Side-chain changes in a nanobody against a Microvirga DUF6894 protein

The target was a DUF6894 domain-containing protein from Microvirga, possibly a single domain of it: MPLFFFHIRGVRQELSRDELGLEFPDVQTVYHETFCAARDIAIELTACGRSPRGCTIEVMNAAGELVFELPFSEALDHQIHHLLRRFLQ

The starting nanobody, numbered sequentially along its chain, was: QVQLQESGGGLVAAGGSLRLSCAASGNILSGAGRGWYRQAPGKERELVASINGYGTAEYADSVKGRFTISRDNAKNTVYLAMASLKPEDTAVYYCAAGALGRFVIYIEDEDLYSYWGQGTQVTVSS

Modelled complex:
Amino acid sequence: MPLFFFHIRGVRQELSRDELGLEFPDVQTVYHETFCAARDIAIELTACGRSPRGCTIEVMNAAGELVFELPFSEALDHQIHHLLRRFLQ
Amino acid sequence: QVQLQESGGGLVAAGGSLRLSCAASGNILSGAGRGWYRQAPGKERELVASINGYGTAEYADSVKGRFTISRDNAKNTVYLAMASLKPEDTAVYYCAAGALGRFVIYIEDEDLYSYWGQGTQVTVSS
């Protein structure tokens, strides 16, 4: 399975760097995992008084190429929208 | 509100074994990284072992081959199995958890962990 690397970047600094990587069967699976990770990290940062705004998960392949990036703001917006839909129904 | 509670510490003879447990109360995020640190009297706290959200583990050189970290996500618990214990392993052992450790397996920067336990004493006698 292809190897993917997950780096978490803040506004002006690297928050964490994945040097070992994880294997996933395809990019669609990686995207879903990245969305869940961004949501979970953002929830914890907020609970601890740290802002997730401006933070991003960068997903790289083994060749060092960017596959995609997911801003925490995008993951948070989807979470808020989902919650609002549940309560508005 | 996440709280971590260590258990399993105590007094053991050199060459013996202990298994530490760290149970999380509250709704700890699945996939958070977990770690074990220790602090001996008069020394700085140091990393012992860490495990990321996917089960990949790393160890300090001083414990490699003797200690094993593992996790049980269903019980929100992380373990440290310690074998071939030496007097220099005597310390207070702390568990830690944080979502920034989801992908990172070797966390020397304690600021990456949001939650810390109270510690459990391990004493290894000659």
């Amino acid at each position: 399975m292809p190897l993917f690397f997950f780096h978490i970047r803040g506004v002006r600094q690297e928050l964490s760097r994945d040097e070992l990587g994880l294997e996933f069967p395809d990019v669609q699976t990686v995207y879903h995992e990245t969305f869940c990770a961004a949501r979970d990290i953002a929830i914890e940062l907020t609970a601890c008084g740290r802002s997730p705004r401006g933070c991003t998960i960068e997903v790289m392949n083994a060749a060092g190429e960017l596959v995609f990036e997911l801003p925490f703001s995008e993951a948070l917006d989807h979470q808020i929208h989902h919650l609002l839909r549940r309560f508005l129904q | 509100q996440v709280q971590l509670q260590e258990s399993g510490g105590g007094l053991v003879a050199a060459g013996g074994s202990l298994r530490l447990s760290c149970a999380a109360s509250g709704n700890i995020l699945s996939g958070a990284g977990r770690g074990w640190y220790r602090q001996a009297p008069g020394k700085e706290r140091e990393l012992v072992a860490s495990i990321n959200g996917y089960g990949t583990a790393e160890y300090a050189d001083s414990v490699k081959g003797r200690f094993t970290i593992s996790r049980d996500n269903a019980k929100n618990t992380v373990y440290l199995a310690m074998a071939s214990l030496k007097p220099e392993d005597t310390a207070v052992y702390y568990c830690a958890a944080g979502a920034l450790g989801r992908f990172v397996i070797y966390i020397e920067d304690e600021d990456l962990y949001s939650y810390w336990g109270q510690g459990t004493q391990v004493t290894v006698s000659s």

All structures and effects on binding described here were computed, and none was measured in an experiment.

The first design, L100K+L112G, made predicted binding far weaker, and the starting nanobody remained the incumbent. In the binder's CDR3, L100 had rested against target I8 and I41, while L112 only grazed target L15. The variant could not be placed reliably on the target. Burying a lysine charge among isoleucines was a plausible cost, although the glycine may also have loosened the loop.

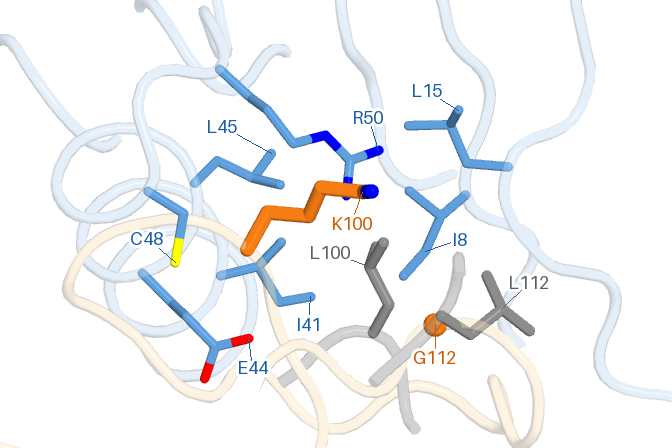
L100K+L112G overlaid on the earlier pose near target I8, L15 and I41, with old side chains gray, new ones orange and target residues blue. Throughout, dashed lines are the polar contacts of just the one model drawn; the description keeps to bonds found in a majority of the models.

With G98N+S114N, predicted affinity fell sharply, and the pair was dropped. Both CDR3 positions lay by target E44, which G98 brushed and S114 held through packing and a hydrogen bond. No dependable binding geometry emerged, suggesting too little room for asparagine at one or both sites.

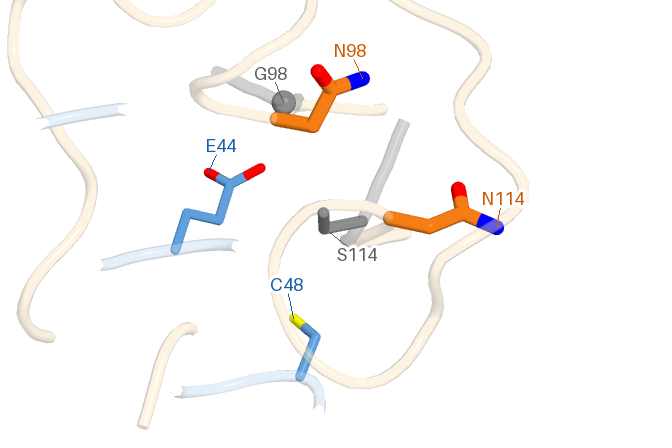
G98N+S114N overlaid on the earlier pose beside target E44 and C48.

L29I+V104S raised predicted affinity and became the incumbent. In CDR1, I29 lay against target D40 just as leucine had. In CDR3, V104 had packed against target S16, whereas serine made only glancing contact with target D18. A small hydroxyl group may have suited this polar stretch better than valine, but the contacts did not clearly explain the gain.

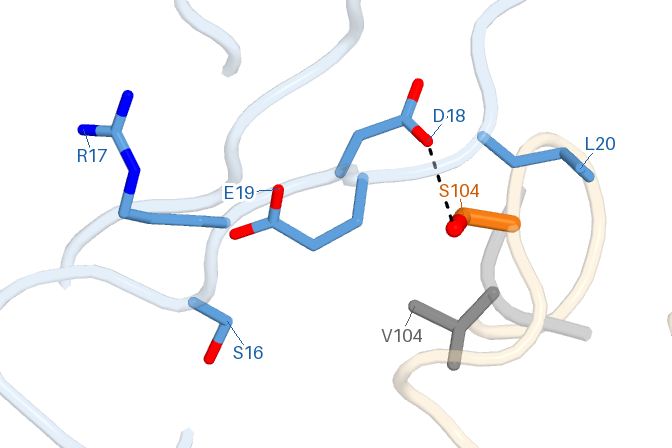
V104S beside the target segment from S16 to L20.

Predicted affinity increased with A99Q+Y106K, and both CDR3 changes were carried forward. Q99 kept alanine's packing against target I41 and E44 and its backbone hydrogen bond to E44, and also reached target D40. Neither residue at binder position 106 held a steady contact, though lysine might have complemented the acidic target surface. Binder Y54 lost contact with target F24, and binder L100 with target I41. Neither change could be credited alone.

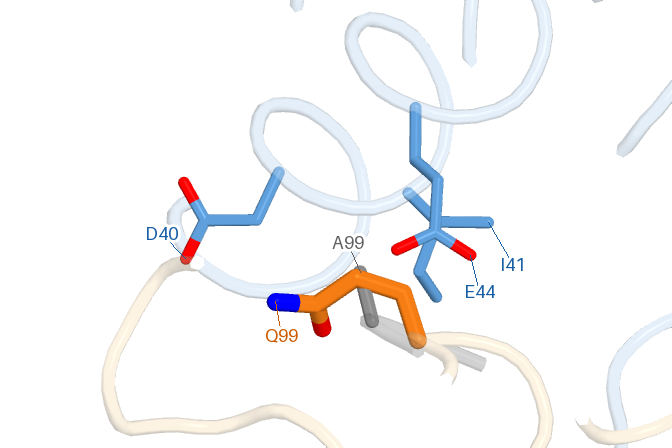
A99Q with target D40, I41 and E44.

I29Y+Q99H was expected to reduce affinity and was not kept. Y29 still leaned on target D40, and H99 reproduced glutamine's contacts with target D40, I41 and E44, including the backbone hydrogen bond. The contacts therefore left the loss unexplained, though rigid rings may have fitted this helix face less comfortably.

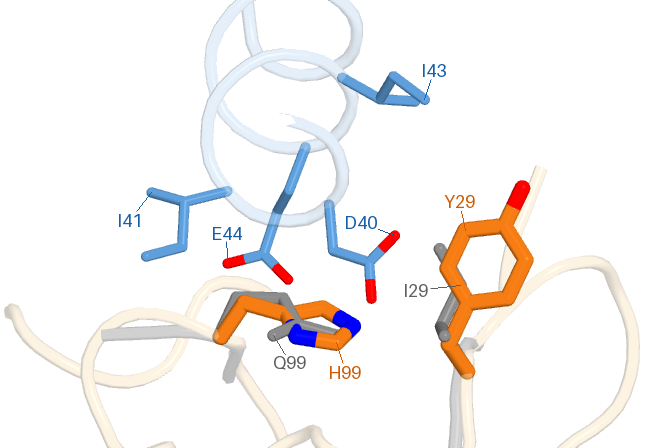
I29Y+Q99H against target D40, I41, I43 and E44.

Predicted binding was much weaker for F103Y+S104E, so the incumbent stood. In CDR3, F103 had nestled among target F6, D18, L22 and A37, and S104 by then formed a hydrogen bond to the backbone of target R17. The variant had no trustworthy pose. Tyrosine may have forced a hydroxyl into a largely nonpolar site, and glutamate may have been repelled by target D18 and E19.

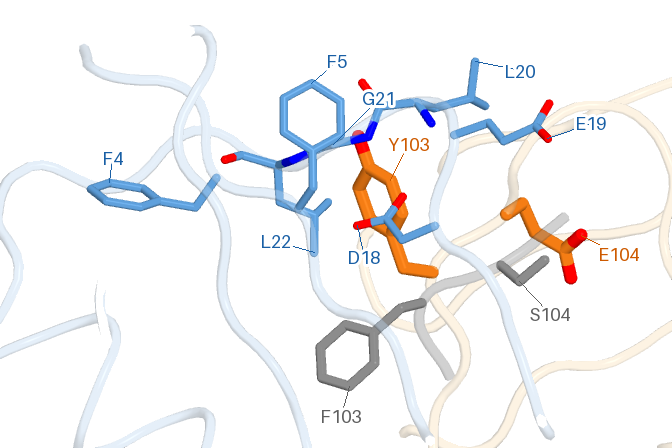
F103Y+S104E superimposed on the earlier pose near target D18, E19, L20 and L22.

R102Y+S114T caused a large fall in predicted affinity and was set aside. R102 in CDR3 had formed salt bridges with target E33 and D40 while lying across A37; tyrosine merely skimmed E33. T114 preserved serine's interactions with target E44 and added packing against C48, while binder L100 lost target L15. Removing the charge pairs was the likelier cause.

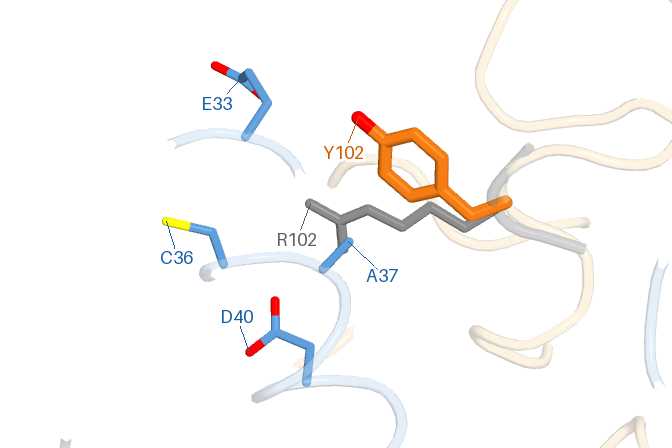
R102Y facing target E33, C36, A37 and D40.

For L100F+S114G, predicted affinity decreased steeply, leaving the incumbent in place. F100 retained leucine's contacts with target I8 and L15 and its backbone hydrogen bond to target S16, and extended to target I41 and L45. Binder I29 also reached target E44. G114, however, gave up serine's hydrogen bond and packing with E44 and only brushed target C48. Either that loss outweighed the added nonpolar contact, or the ring itself fitted poorly.

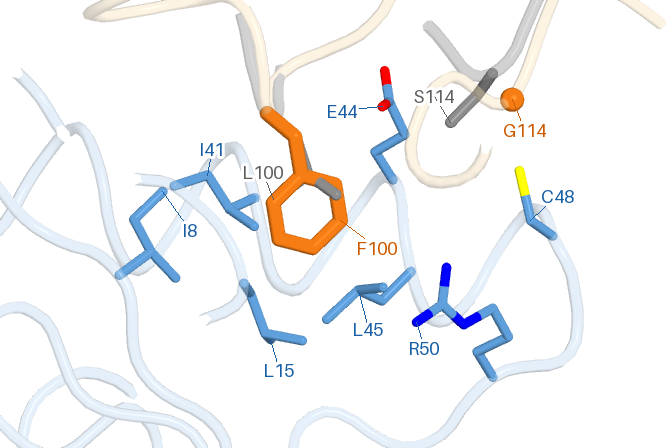
L100F+S114G among target I8, L15, I41, E44, L45 and C48.

G98R+L100Y was expected to reduce affinity greatly and was discarded. G98 had been just within reach of target E44, and L100 had sat against target I8 and L15. With both enlarged, the model found no convincing placement. Crowding between CDR3 and the target helix was a reasonable inference, but could not be assigned to either change.

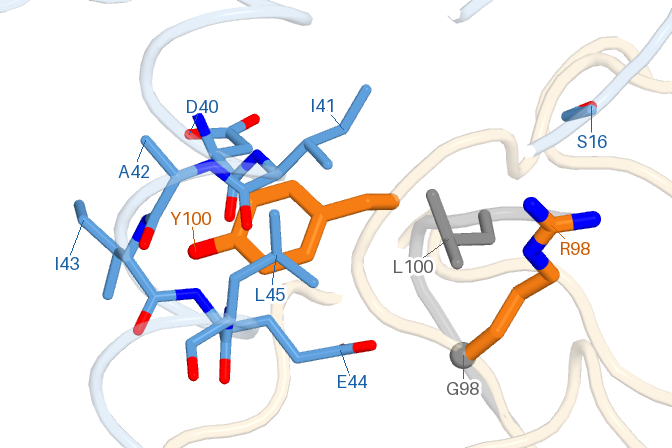
G98R+L100Y laid over the earlier pose near target S16, I41, E44 and L45.

G98F+R102P lowered predicted affinity by a wide margin and was also rejected. No reliable complex was obtained. Proline could not replace the salt bridges from binder R102 to target E33 and D40, and would restrict the loop's backbone. Phenylalanine, meanwhile, put a bulky ring where glycine had grazed target E44. Either could have disrupted the fit.

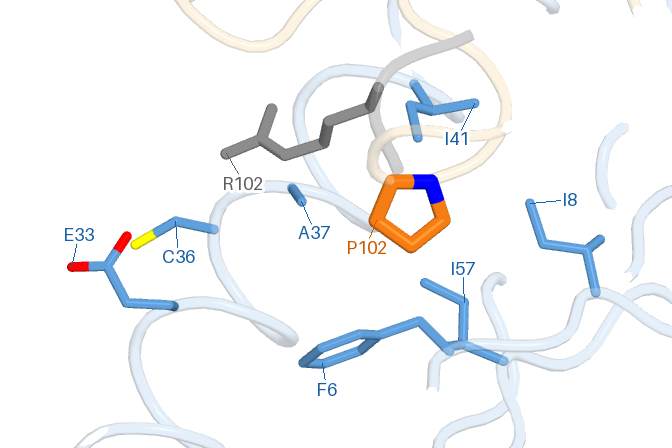
R102P with target F6, I8, E33, A37 and I41.

With T56I+Q99V, predicted binding became far weaker, and neither change was retained. In CDR2, I56 settled against target L22, where threonine had only skirted L20 and L22. V99 still met target I41 and E44 but lost the D40 contact and the backbone hydrogen bond to E44. Binder S114 also stopped packing against that glutamate. Valine branches close to the backbone and may have pushed the loop out of position.

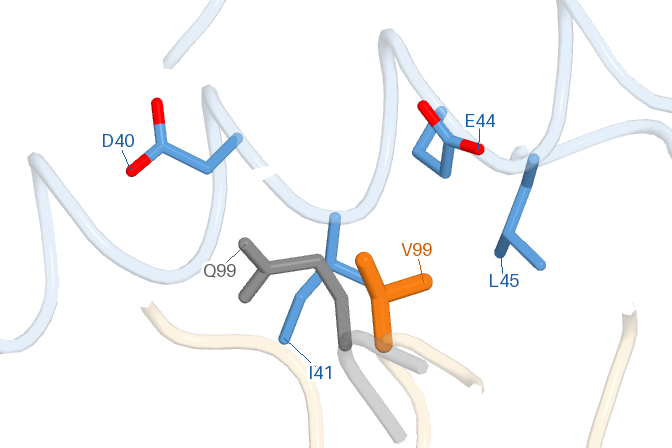
Q99V beside target D40, I41, E44 and L45.

Predicted affinity rose with R34Y+T56Q, which became the incumbent. In place of threonine's faint contacts, Q56 packed against target L20 and hydrogen-bonded to the backbone of target G21, consistent with a longer polar side chain reaching the loop. Binder position 34 in CDR1 had no persistent contact before or after, although an indirect effect remained possible. Binder S104 and the backbone of I105 also gained hydrogen bonds to target E19.

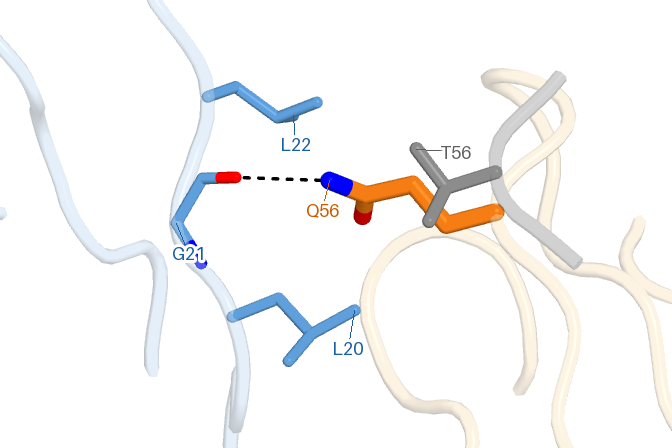
T56Q alongside target L20, G21 and L22.

Y54H+G98P brought a steep decrease in predicted affinity and went no further. Y54 in CDR2 had lain against target L22 and E33 and hydrogen-bonded to E33, while G98 lightly touched target E44. The variant's binding mode was uncertain. Histidine may have been too short to replace tyrosine, or proline may have excluded a backbone shape that glycine allowed.

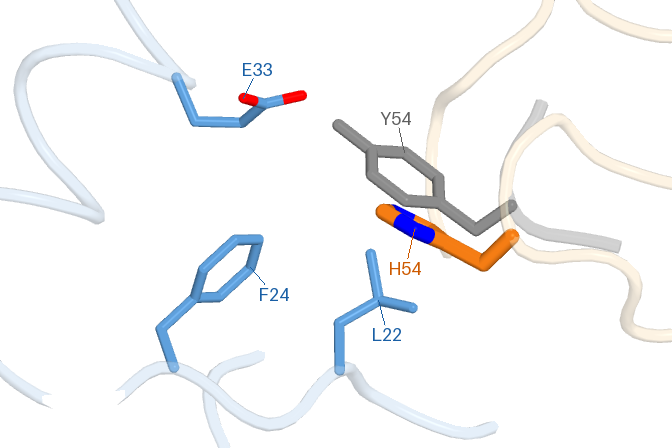
Y54H overlaid on the earlier pose with target L22, F24 and E33.

I29S+Q99A left predicted affinity about the same, so the incumbent was kept. S29 exchanged isoleucine's packing against target D40 and I43 for a hydrogen bond to D40. A99 lost target D40 but held I41 and E44, backbone hydrogen bond included. Binder Y54, Q56 and E58 gained packing against target F24, L22 and L20, respectively, while CDR3 lost its hydrogen bonds to target S16 and R17 and its packing against D18. These shifts may have roughly cancelled.

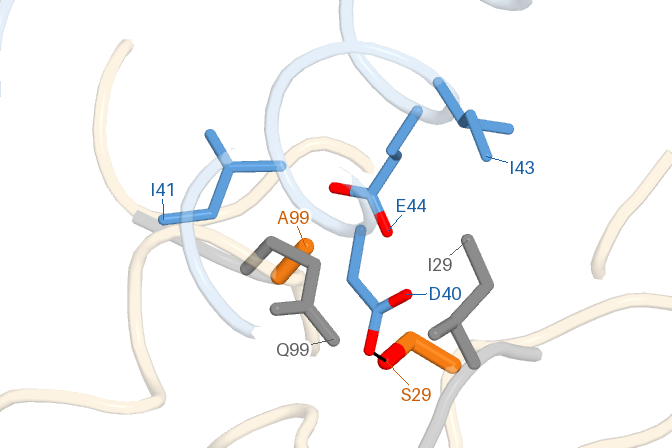
I29S+Q99A near target D40, I41, I43 and E44.

R102A+L112F made predicted binding much weaker and was abandoned. Alanine removed the side chain that had bridged target E33 and D40 and covered A37, whereas L112 had scarcely met target L15. No credible pose remained. The result again pointed to the arginine, although a penalty from phenylalanine could not be excluded.

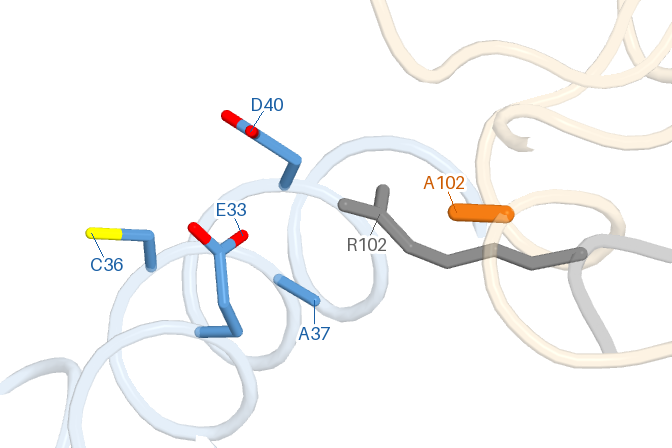
R102A opposite target E33, C36, A37 and D40.

Predicted affinity fell with I29D+R102K, and the incumbent held. K102 still covered target A37 but formed neither salt bridge, suggesting that positive charge was insufficient without arginine's reach and broad guanidinium group. D29 replaced packing against target D40 and I43 with a negative charge close to D40, a likely repulsion. Binder S104 and I105 lost their hydrogen bonds to target E19. New contacts from binder L100 to target I41, and from the binder's D111 backbone to target R50, did not compensate.

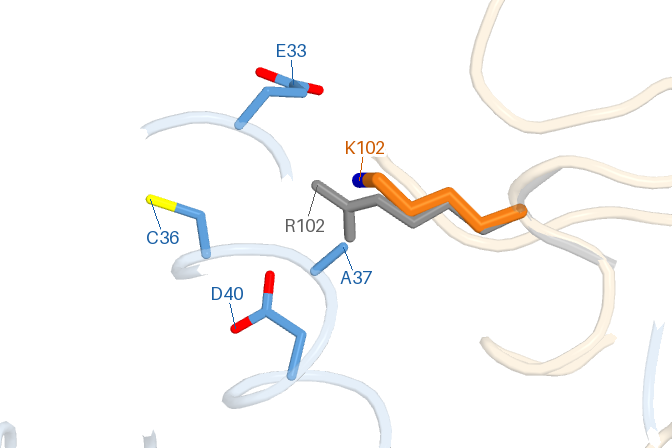
R102K next to target E33, C36, A37 and D40.

L100Q+S104G was expected to reduce affinity severely and was not adopted. Q100 made only fleeting contacts where leucine had packed against target I8 and L15, and the backbone hydrogen bond to target S16 vanished. G104 lost serine's hydrogen bonds to target R17 and E19, and binder I105 lost its own to E19. The pair appeared to loosen both the nonpolar patch and the polar network beside it.

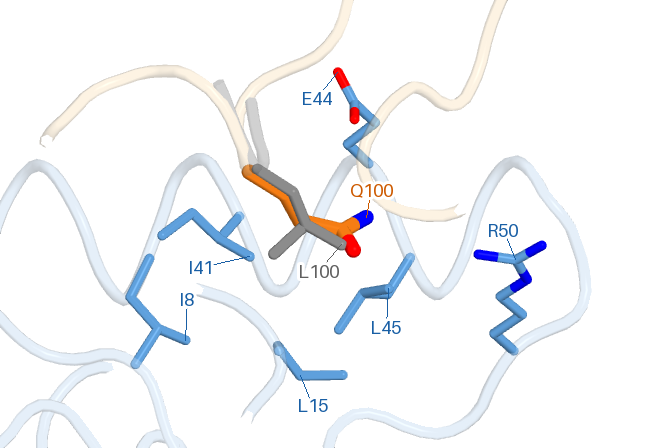
L100Q amid target I8, L15, I41, E44, L45 and R50.

With A32S+Q99A, predicted binding was essentially unchanged, and the incumbent stayed. S32 in CDR1 just reached target E44, where alanine had made no lasting contact. A99 again gave up target D40 while preserving its other interactions. Binder L100 regained target I41, and binder I29 lost target I43. Glutamine at position 99 thus seemed dispensable in this setting.

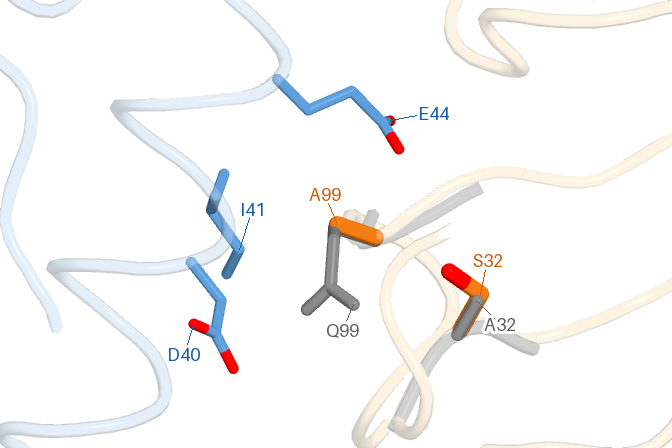
A32S+Q99A by target D40, I41 and E44.

Q99A+S104V sharply decreased predicted affinity and was not carried forward. A99 lost target D40 as before. V104 packed against target S16 and D18 but lacked serine's hydrogen bonds to R17 and E19. Binder L100 lost its backbone bond to target S16, and binder I29 and F103 lost target I43 and D18, respectively, although packing returned at target F24 and I41. Since Q99A had been tolerated with other partners, the loss of serine was the more probable cause.

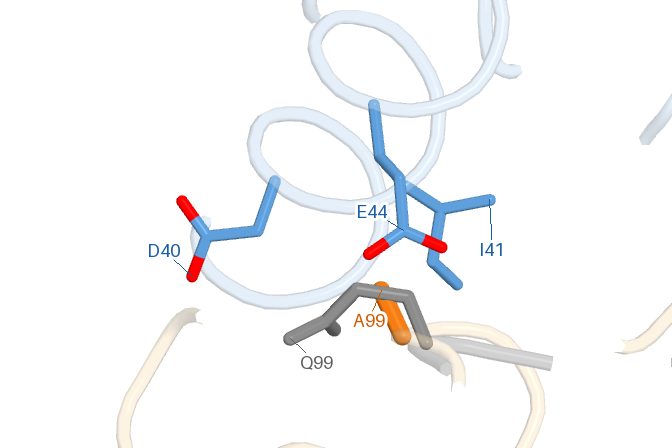
Q99A shown with target D40, I41 and E44.

The best design overall combined L29I+R34Y+T56Q+A99Q+V104S+Y106K. Its interface was modelled with confidence, and its predicted binding was far stronger than that of the starting nanobody. Its sequence was: QVQLQESGGGLVAAGGSLRLSCAASGNIISGAGYGWYRQAPGKERELVASINGYGQAEYADSVKGRFTISRDNAKNTVYLAMASLKPEDTAVYYCAAGQLGRFSIKIEDEDLYSYWGQGTQVTVSS

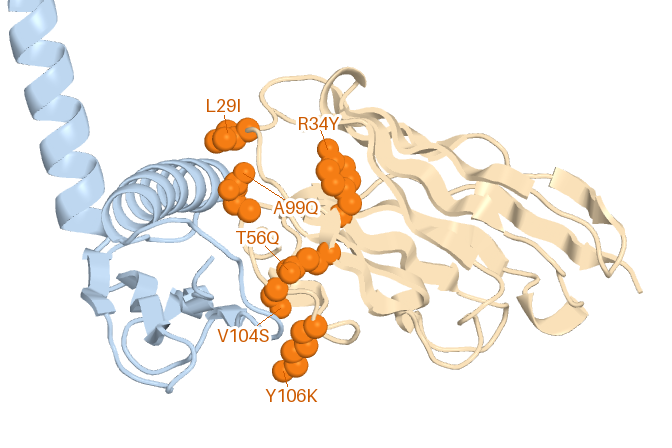
The whole final complex, with the target pale blue, the binder pale orange and side chains that differ from the start as orange spheres.

Because changes came in pairs, preferences at single positions remained inferences. The predictions favored an interface carried by CDR3, with arginine at binder position 102 spanning target E33 and D40. On either side, they favored leucine at 100 against target I8 and L15, and phenylalanine at 103 against target F6, L22 and A37. Around target E44, the preferred binder had glycine at 98, glutamine or alanine at 99 with its backbone hydrogen bond intact, and serine at 114. Binder Y115 covered target E44 and C48 but was never varied.

Along target R17 to G21, the predictions favored neutral hydrogen-bonding side chains, namely binder S104 and Q56, supported by bonds from the backbones of binder I105 and K106 to target E19. Binder Y54 supplied a ring against target L22 and a hydrogen bond to E33, while binder position 29 accepted isoleucine or serine beside target D40. Designs with weaker predicted binding suggested what to avoid in the binder: replacing R102, even with lysine; enlarging G98; polar or aromatic residues at 100; valine or histidine at 99; losing the hydroxyl at 104 or 114; and acidic residues at 29 or 104, which faced the target's own carboxylates.